# An antibody Fv against 4-oxalocrotonate tautomerase

The starting design is an antibody Fv that sits across strands, loops and a helical face of bacterial 4-oxalocrotonate tautomerase. All structures and binding changes here are computational predictions, not experimental observations.

Target sequence: MIVYKCLVNGRIAEPARERVREGLQRINAARFGVPPESLSVEFTEVAPGLWFTAGEPSQASMVLGSVPAGTDQPSRIALMDEVARMFSEITGAPYHDVMVVAADRSGA

Starting design: VH: QVQLQQSGAEVKKPGESLKISCEASGYTFTHYWIGWVRQMPGKGLEWMGIIDPYRGRTRYSPPFQGQVTITADRSITTAYLEWSSLKASDTAMYYCARQSPIRGLNGFDPWGQGTLVTVSS VL: DIQMTQSPDSLAVSLGERATINCESSQTLSILNLDVYFLAWYQQKPGQPPKLLISWASNRASGVPDRFSGSGSGTSFTLTISSLQAEDVAVYYCQQDLFGLFTFGQGTRLEIK

In silico complex, binder last:
């Protein structure tokens, strides 16, 4: 089971959560052949002003996920950018406020 | 090609001002942060501070707060490190390096070639 | 502020043998108990700027040979060179960048025995 974790700056309603989950499933299926049923998403809502980036109160939301081990940097960056744009489109968060981490998936 | 090109070596006297530059090319300047790292002769790497050129915001490592000023000019995709009054202890190699916290590119990549600053009486 | 401590300060390893460098942080380098660690490793050869080797504790950067690997979790991390080559003589640094706050280890000098 592949788990994406979303730290949302503010609130995310069920319709948007479903669309984000579907987007992550679609992107990973298209790029890496991941079966949609093997990817789940967890959401954590954080009230604005309760977390920080670079020592300042943050407006950022964060999407923490993974890619297959050994994925090259261009492919990793392309996935992270597609995830950021998808999340931004669905949630309304500005593109520059969506942080995406896609580390190598540890042995599976 | 992503590149960071730094200004040339400087030889200065104590009390003089200095502004060194780091010109970025090959990527969208406002999508990445630029950090500055000091390496004193024979010593390790010290993070000095970082700038987000999209918002114009800076963060300094505590030893460097109030000691240097980091700025950026988006119109020429360049970051700067400035001293108002140099000390002999500022003699070091200074690197700029790119990071993308918004795209989870943990670590600095690429690095500039370095600018050697020598401050002697 | 997060302190980063490397060990050893220097080591000498024979060509073709394994080199191991450790890095300890004063606090956990992850968010929300995730298995993502905000730790990087760098190689600095004499007269050159540092070069990124490893991101997220274990992910090799583009163009980095397979003999370099990173591991670890929590506060304890390791850089391993499985079969030392002559060109691997350098100083190696670990670095944390949790939430855009950056701290380098003091460095580990690697030499050929």
């Amino acid at each position: 089971m592949i788990v994406y974790k979303c730290l949302v700056n503010g609130r995310i309603a069920e319709p948007a959560r479903e669309r984000v989950r579907e987007g992550l499933q679609r992107i990973n299926a298209a790029r890496f052949g991941v079966p949609p049923e093997s990817l789940s998403v967890e959401f954590t809502e954080v009230a604005p002003g309760l977390w920080f980036t670079a020592g300042e109160p943050s407006q950022a939301s964060m999407v923490l996920g993974s890619v297959p081990a050994g994925t090259d940097q261009p492919s990793r960056i392309a996935l992270m950018d597609e995830v950021a744009r998808m999340f931004s489109e669905i949630t309304g968060a500005p593109y520059h406020d969506v942080m995406v981490v896609a580390a190598d998936r540890s042995g599976a | 090609q992503v590149q960071l090109q730094q200004s040339g070596a400087e030889v200065k006297k104590p009390g003089e001002s200095l502004k060194i530059s780091c010109e970025a090319s090959g990527y969208t300047f406002t999508h990445y942060w630029i950090g500055w790292v000091r390496q004193m002769p024979g010593k390790g790497l010290e993070w000095m501070g970082i700038i987000d050129p999209y918002r114009g915001r800076t963060r300094y490592s505590p030893p460097f707060q109030g000691q240097v000023t980091i700025t950026a000019d988006r119109s020429i995709t360049t970051a700067y490190l400035e001293w108002s009054s140099l000390k002999a202890s500022d003699t070091a190699m200074y690197y700029c390096a790119r990071q993308s916290p918004i795209r989870g590119l943990n670590g600095f990549d690429p690095w500039g070639q370095g600018t050697l600053v020598t401050v002697s009486s | 502020d997060i302190q980063m401590t490397q060990s050893p300060d220097s080591l000498a390893v024979s060509l073709g043998e394994r080199a191991t460098i450790n890095c300890e942080s004063s606090q956990t380098l992850s968010i929300l108990n995730l298995d993502v660690y905000f730790l990087a490793w760098y190689q600095q050869k004499p007269g050159q700027p540092p070069k990124l080797l490893i991101s997220w504790a274990s992910n090799r950067a583009s163009g980095v040979p397979d003999r370099f690997s990173g591991s670890g979790s929590g506060t304890s991390f390791t850089l391993t060179i499985s079969s030392l080559q002559a060109e691997d003589v350098a100083v190696y640094y670990c670095q944390q960048d949790l939430f855009g706050l950056f701290t380098f280890g003091q460095g580990t000098r690697l030499e050929i025995k």

HC and LC mark the binder's heavy and light chains, each numbered sequentially rather than by an antibody scheme. Residues without a chain label belong to the target.

CDR-H3 pairs its backbone with target V100, while CDR-H1 and CDR-H2 meet the loop from Y95 to D97. CDR-L1 covers hydrophobic strand residues, including L7, M62 and L64. CDR-L2 lies against Q73, R76 and V101 to D104, and both chains reach A54.

## The A54 loop and the rim at Q73

The first mutant, HC R59A, is predicted to leave binding about the same and is not kept. Alanine still rests against A54 but loses arginine's hydrogen bond to that backbone. HC R57 gains one to the T53 backbone, which may compensate.

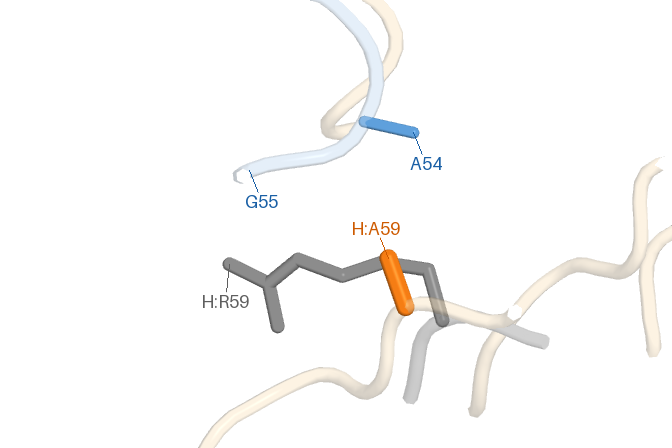
HC R59A beside target A54 and G55, with the old side chain gray, the new one orange and target residues blue. These views use one predicted model apiece and draw its polar contacts as dashes; the text counts only contacts that most of the models share.

LC S62Y is expected to neither help nor hurt, so the starting design remains the running best. Serine touches Q73, whereas tyrosine lies against D72. The larger ring seems merely to trade one contact for another.

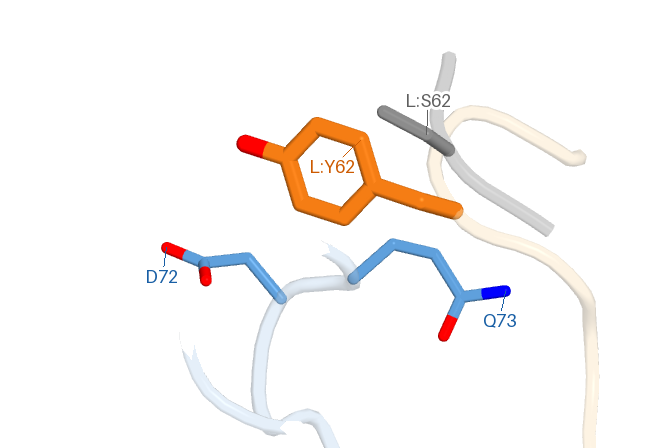
LC S62Y beside target D72 and Q73.

## CDR-H3 and the surrounding loops

HC R103S is predicted to weaken binding greatly and is dropped. Arginine lies against M80 and Y95, forms a salt bridge with D81, and hydrogen-bonds to Y95 and the V98 backbone. With serine, the model cannot place the antibody reliably. Serine presumably lacks the reach and charge to replace these interactions.

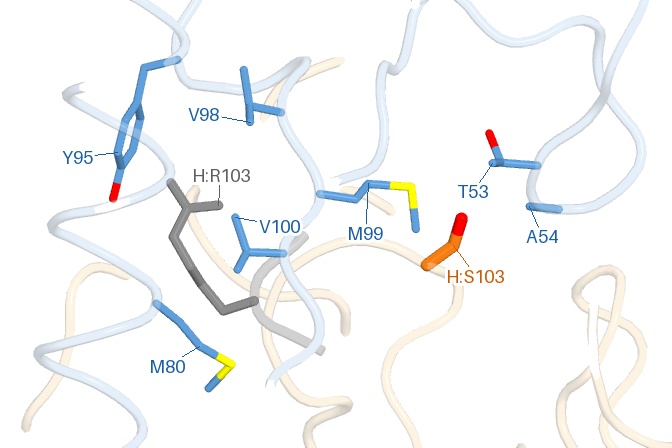
HC R103S, overlaid on the earlier design's pose, near target M80, Y95 and V98.

HC R55K + HC G104R + LC L101E is about as likely to bind as the running best, by the model, and is set aside. Lysine preserves the positive charge and the salt bridge to D97. HC R104 keeps glycine's backbone hydrogen bond with V100 and adds packing there, while LC E101 largely gives up leucine's contact with A54. Gains and losses may cancel.

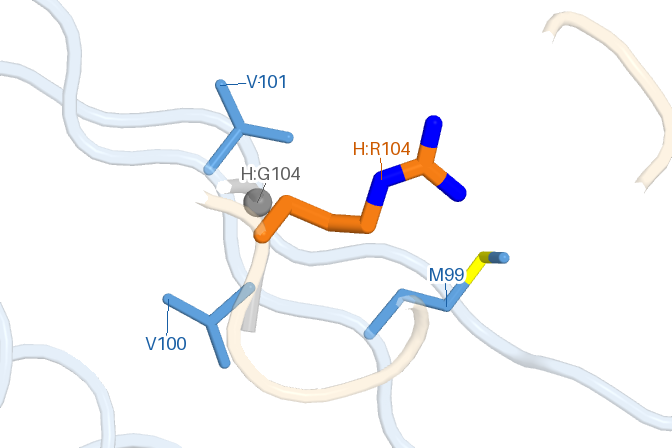
HC G104R beside target M99, V100 and V101.

## The light chain along the strands

LC N59T is predicted to strengthen binding and becomes the running best. Threonine retains asparagine's packing against D104 and its hydrogen bond to that backbone, but loses a hydrogen bond to R76. Elsewhere, LC L32 picks up T44 and LC F38 picks up M62 as other contacts disappear. The compact side chain may let the light chain settle better, though the contacts offer no clear explanation.

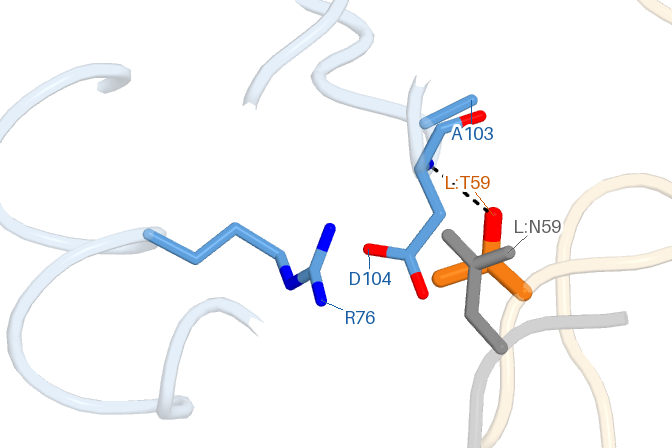
LC N59T beside target R76, A103 and D104.

HC P101S + LC L32F + LC S62D is expected to be a stronger binder, and all three substitutions carry forward. HC S101 contacts M80, where proline only grazed M99. LC F32 keeps leucine's contact with L7 and exchanges T44 for V46, a hydrophobic partner suited to an aromatic ring. LC D62 retains serine's contact with Q73, adding a hydrogen bond to its backbone and packing against D72. Any of these could contribute, and none can be credited alone.

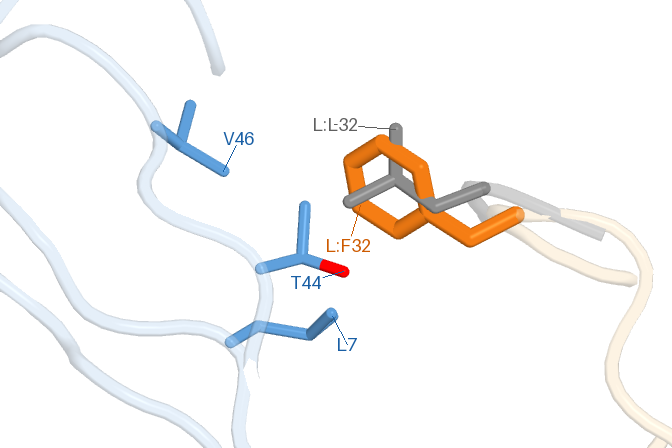
LC L32F beside target L7, T44 and V46.

## The helical face and the patch at K5

HC G104Y is expected to hurt and is discarded. In the running best, this glycine now only brushes M80 and V100, and tyrosine makes little contact even with V100. The ring may restrict the loop without adding useful packing. Because arginine was tolerated here in an earlier combination, this does not show that glycine is essential.

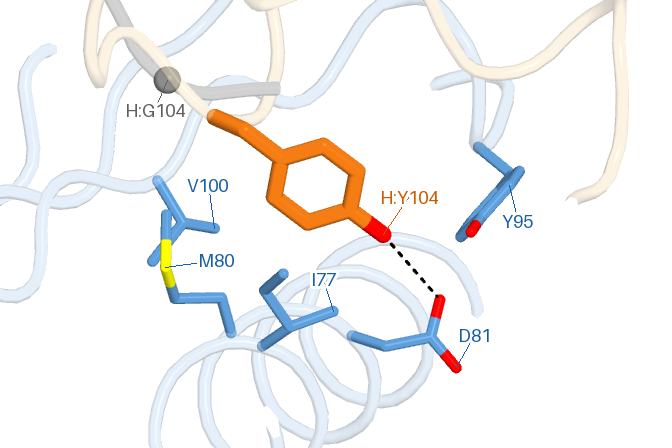
HC G104Y near target I77, M80, D81, Y95 and V100.

With LC L34Q, predicted binding hardly changes, and leucine stays. Glutamine preserves the packing against K5 and L64 and adds a hydrogen bond to K5. Such a bond may gain little when both partners could instead bond to water.

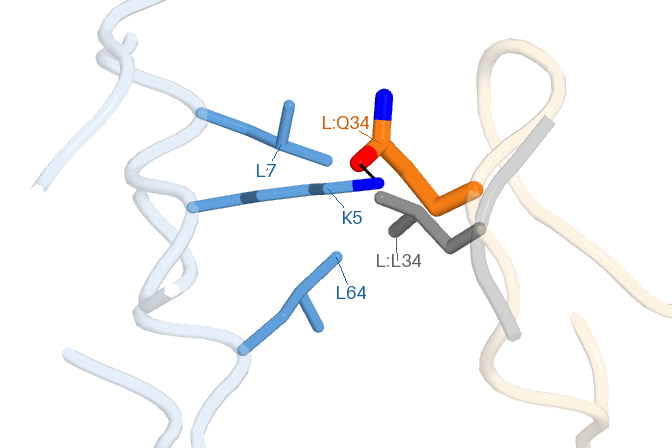
LC L34Q beside target K5, L7 and L64.

HC I102P is more likely to bind, by the model, and becomes the running best. Isoleucine touches I77 and D81, while proline touches only I77. Nearby, HC S100 gains a hydrogen bond to Q73, and HC R103 loses one to the Y95 backbone. Proline restricts backbone rotation, so the benefit may come from loop shape.

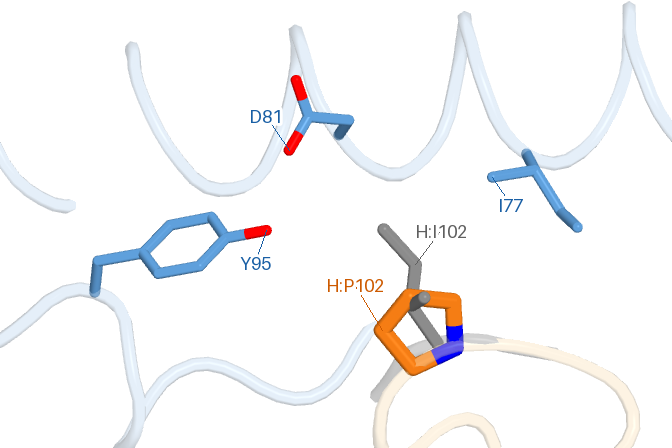
HC I102P near target I77, D81 and Y95.

## Polar contacts around Q73 and D104

HC H31D + HC S100T + HC R103T is expected to be a much weaker binder and is not kept. HC D31 loosens histidine's contact with Y95. HC T100 touches Q73 without serine's hydrogen bonds. HC T103 exchanges arginine's current partners, H96 and M99, for A84, Y95 and V100, including a backbone hydrogen bond with V100. HC P102 also leaves I77. The result fits a need for HC R103, although the other substitutions may share responsibility.

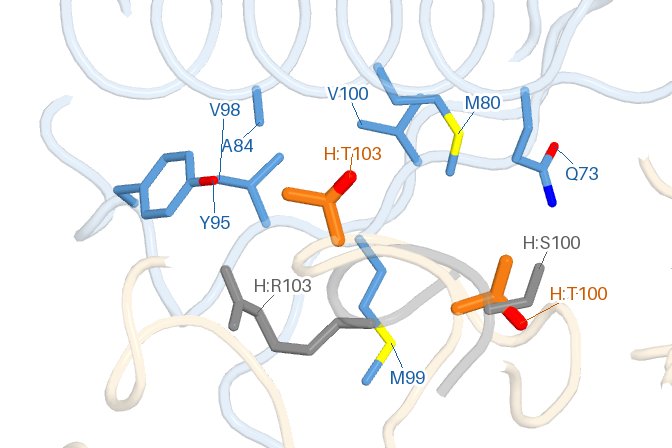
HC R103T + HC S100T near target Q73, A84, Y95, M99 and V100.

HC S100R + LC T59E + LC L101F is far less likely to bind, by the model, so the running best stands. HC R100 still hydrogen-bonds to Q73 but brings positive charge close to R76. LC E59 gains a salt bridge with R76, yet loses threonine's bond to the D104 backbone and puts negative charge beside that aspartate. LC F101 extends leucine's A54 contact to G55. Repulsion between like charges plausibly outweighs the additions.

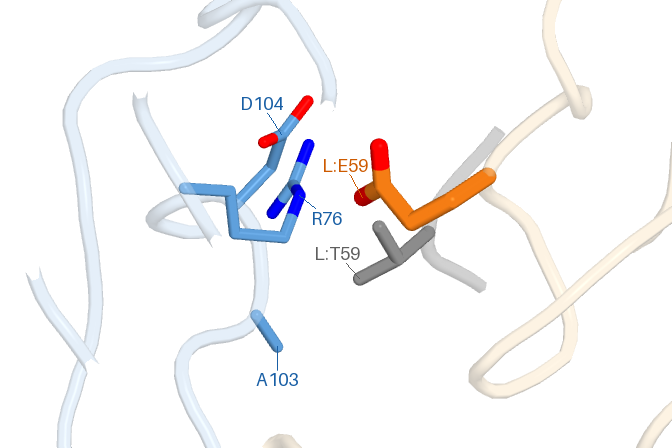
LC T59E beside target R76, A103 and D104.

## Packing around H96, L7 and D104

HC Y54F is predicted to make little difference and is not adopted. Both rings rest against H96, suggesting that the tyrosine hydroxyl contributes little.

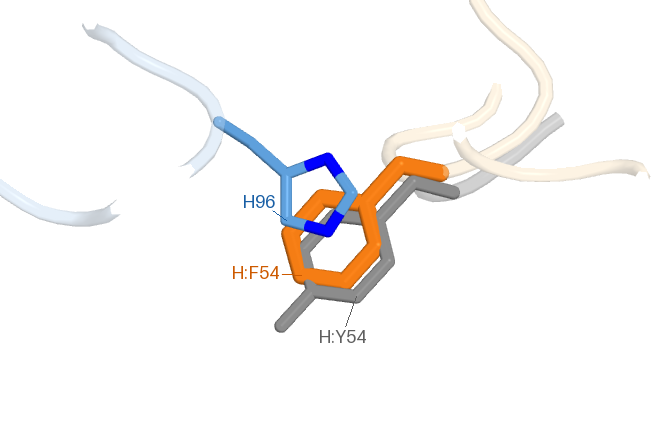
HC Y54F beside target H96.

LC F32W is expected to bind about as well as the running best, so phenylalanine remains. Tryptophan keeps L7 and V46 but loses W51. This hydrophobic patch appears to accept a larger ring without rewarding it.

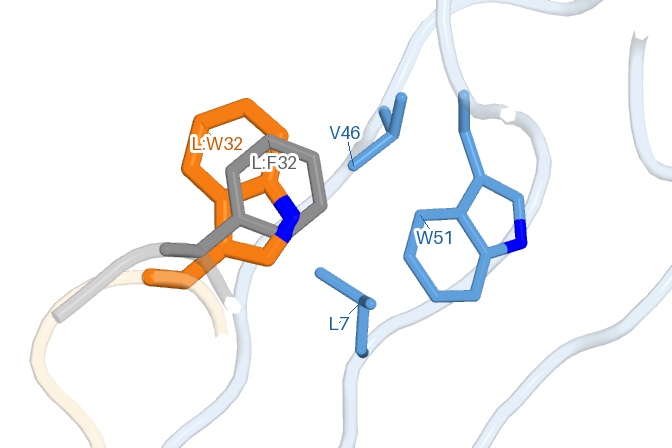
LC F32W beside target L7, V46 and W51.

LC T59M is predicted to weaken binding and is dropped. Methionine lies against R76 and D104, but its side chain cannot donate threonine's hydrogen bond to the D104 backbone. Asparagine makes that bond and glutamate does not, so the variants tried here are consistent with it mattering.

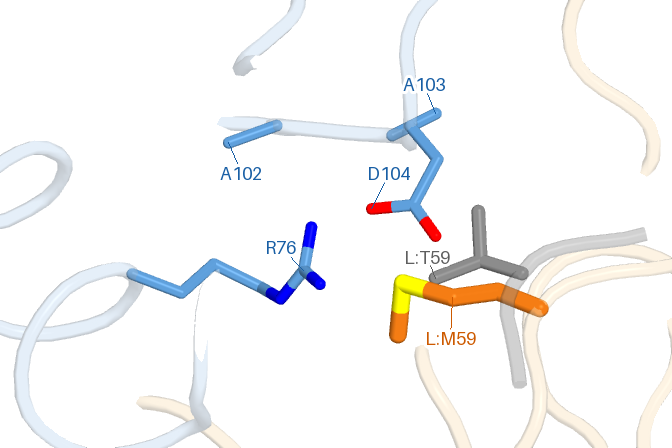
LC T59M beside target R76, A102, A103 and D104.

HC Y54F + HC R57H + LC I31V leaves predicted binding about level and is not carried forward. HC F54 keeps the H96 contact. HC H57 forfeits arginine's salt bridge with E56 and only skims A54, while LC V31 loses isoleucine's packing against W51 and M62 and scarcely reaches L7. The contacts do not explain why these losses cost so little.

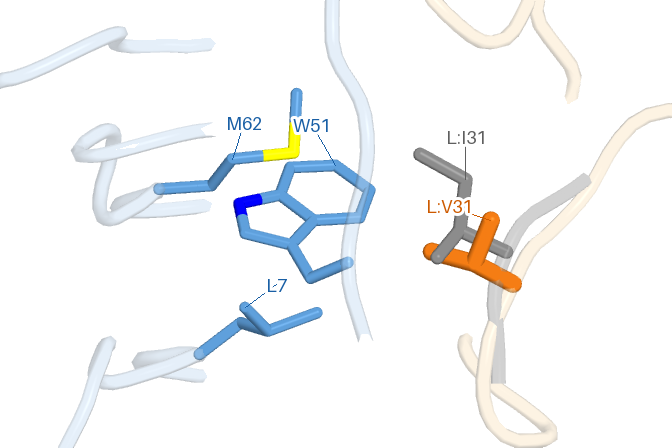
LC I31V near target L7, W51 and M62.

## The whole interface

The overall best design carries HC P101S + HC I102P + LC L32F + LC N59T + LC S62D. It is expected to be a much stronger binder than the starting design, and its interface is modelled with confidence.

Final design: VH: QVQLQQSGAEVKKPGESLKISCEASGYTFTHYWIGWVRQMPGKGLEWMGIIDPYRGRTRYSPPFQGQVTITADRSITTAYLEWSSLKASDTAMYYCARQSSPRGLNGFDPWGQGTLVTVSS VL: DIQMTQSPDSLAVSLGERATINCESSQTLSIFNLDVYFLAWYQQKPGQPPKLLISWASTRADGVPDRFSGSGSGTSFTLTISSLQAEDVAVYYCQQDLFGLFTFGQGTRLEIK

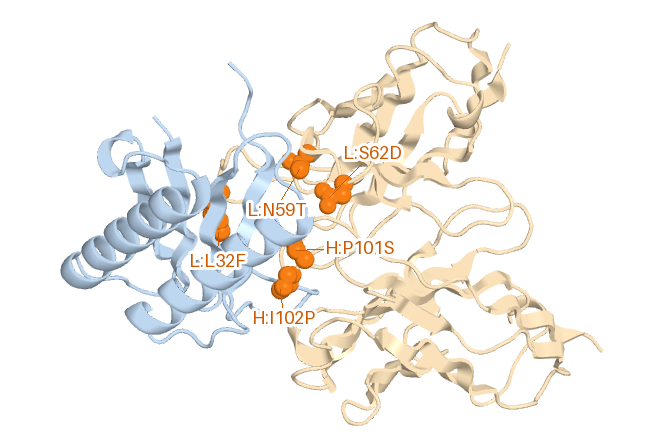
The final complex, with the target pale blue, the binder pale orange and side chains that differ from the start as orange spheres.

In CDR-H3, the predictions favor arginine at HC 103, ending up against H96 and M99, and proline at HC 102 against I77. At LC 59 they favor threonine, a compact hydrogen-bond donor for the D104 backbone. Serine at HC 101, an aromatic ring at LC 32 and aspartate at LC 62 are supported only as a group. HC S100 hydrogen-bonds to Q73, and LC V36, LC F38 and LC W56 supply hydrophobic packing around V101, though none of these is tested alone.

The predictions argue against shortening HC R103, placing tyrosine at HC 104 or removing the donor at LC 59. More tentatively, they discourage positive charge beside target R76 and negative charge beside target D104.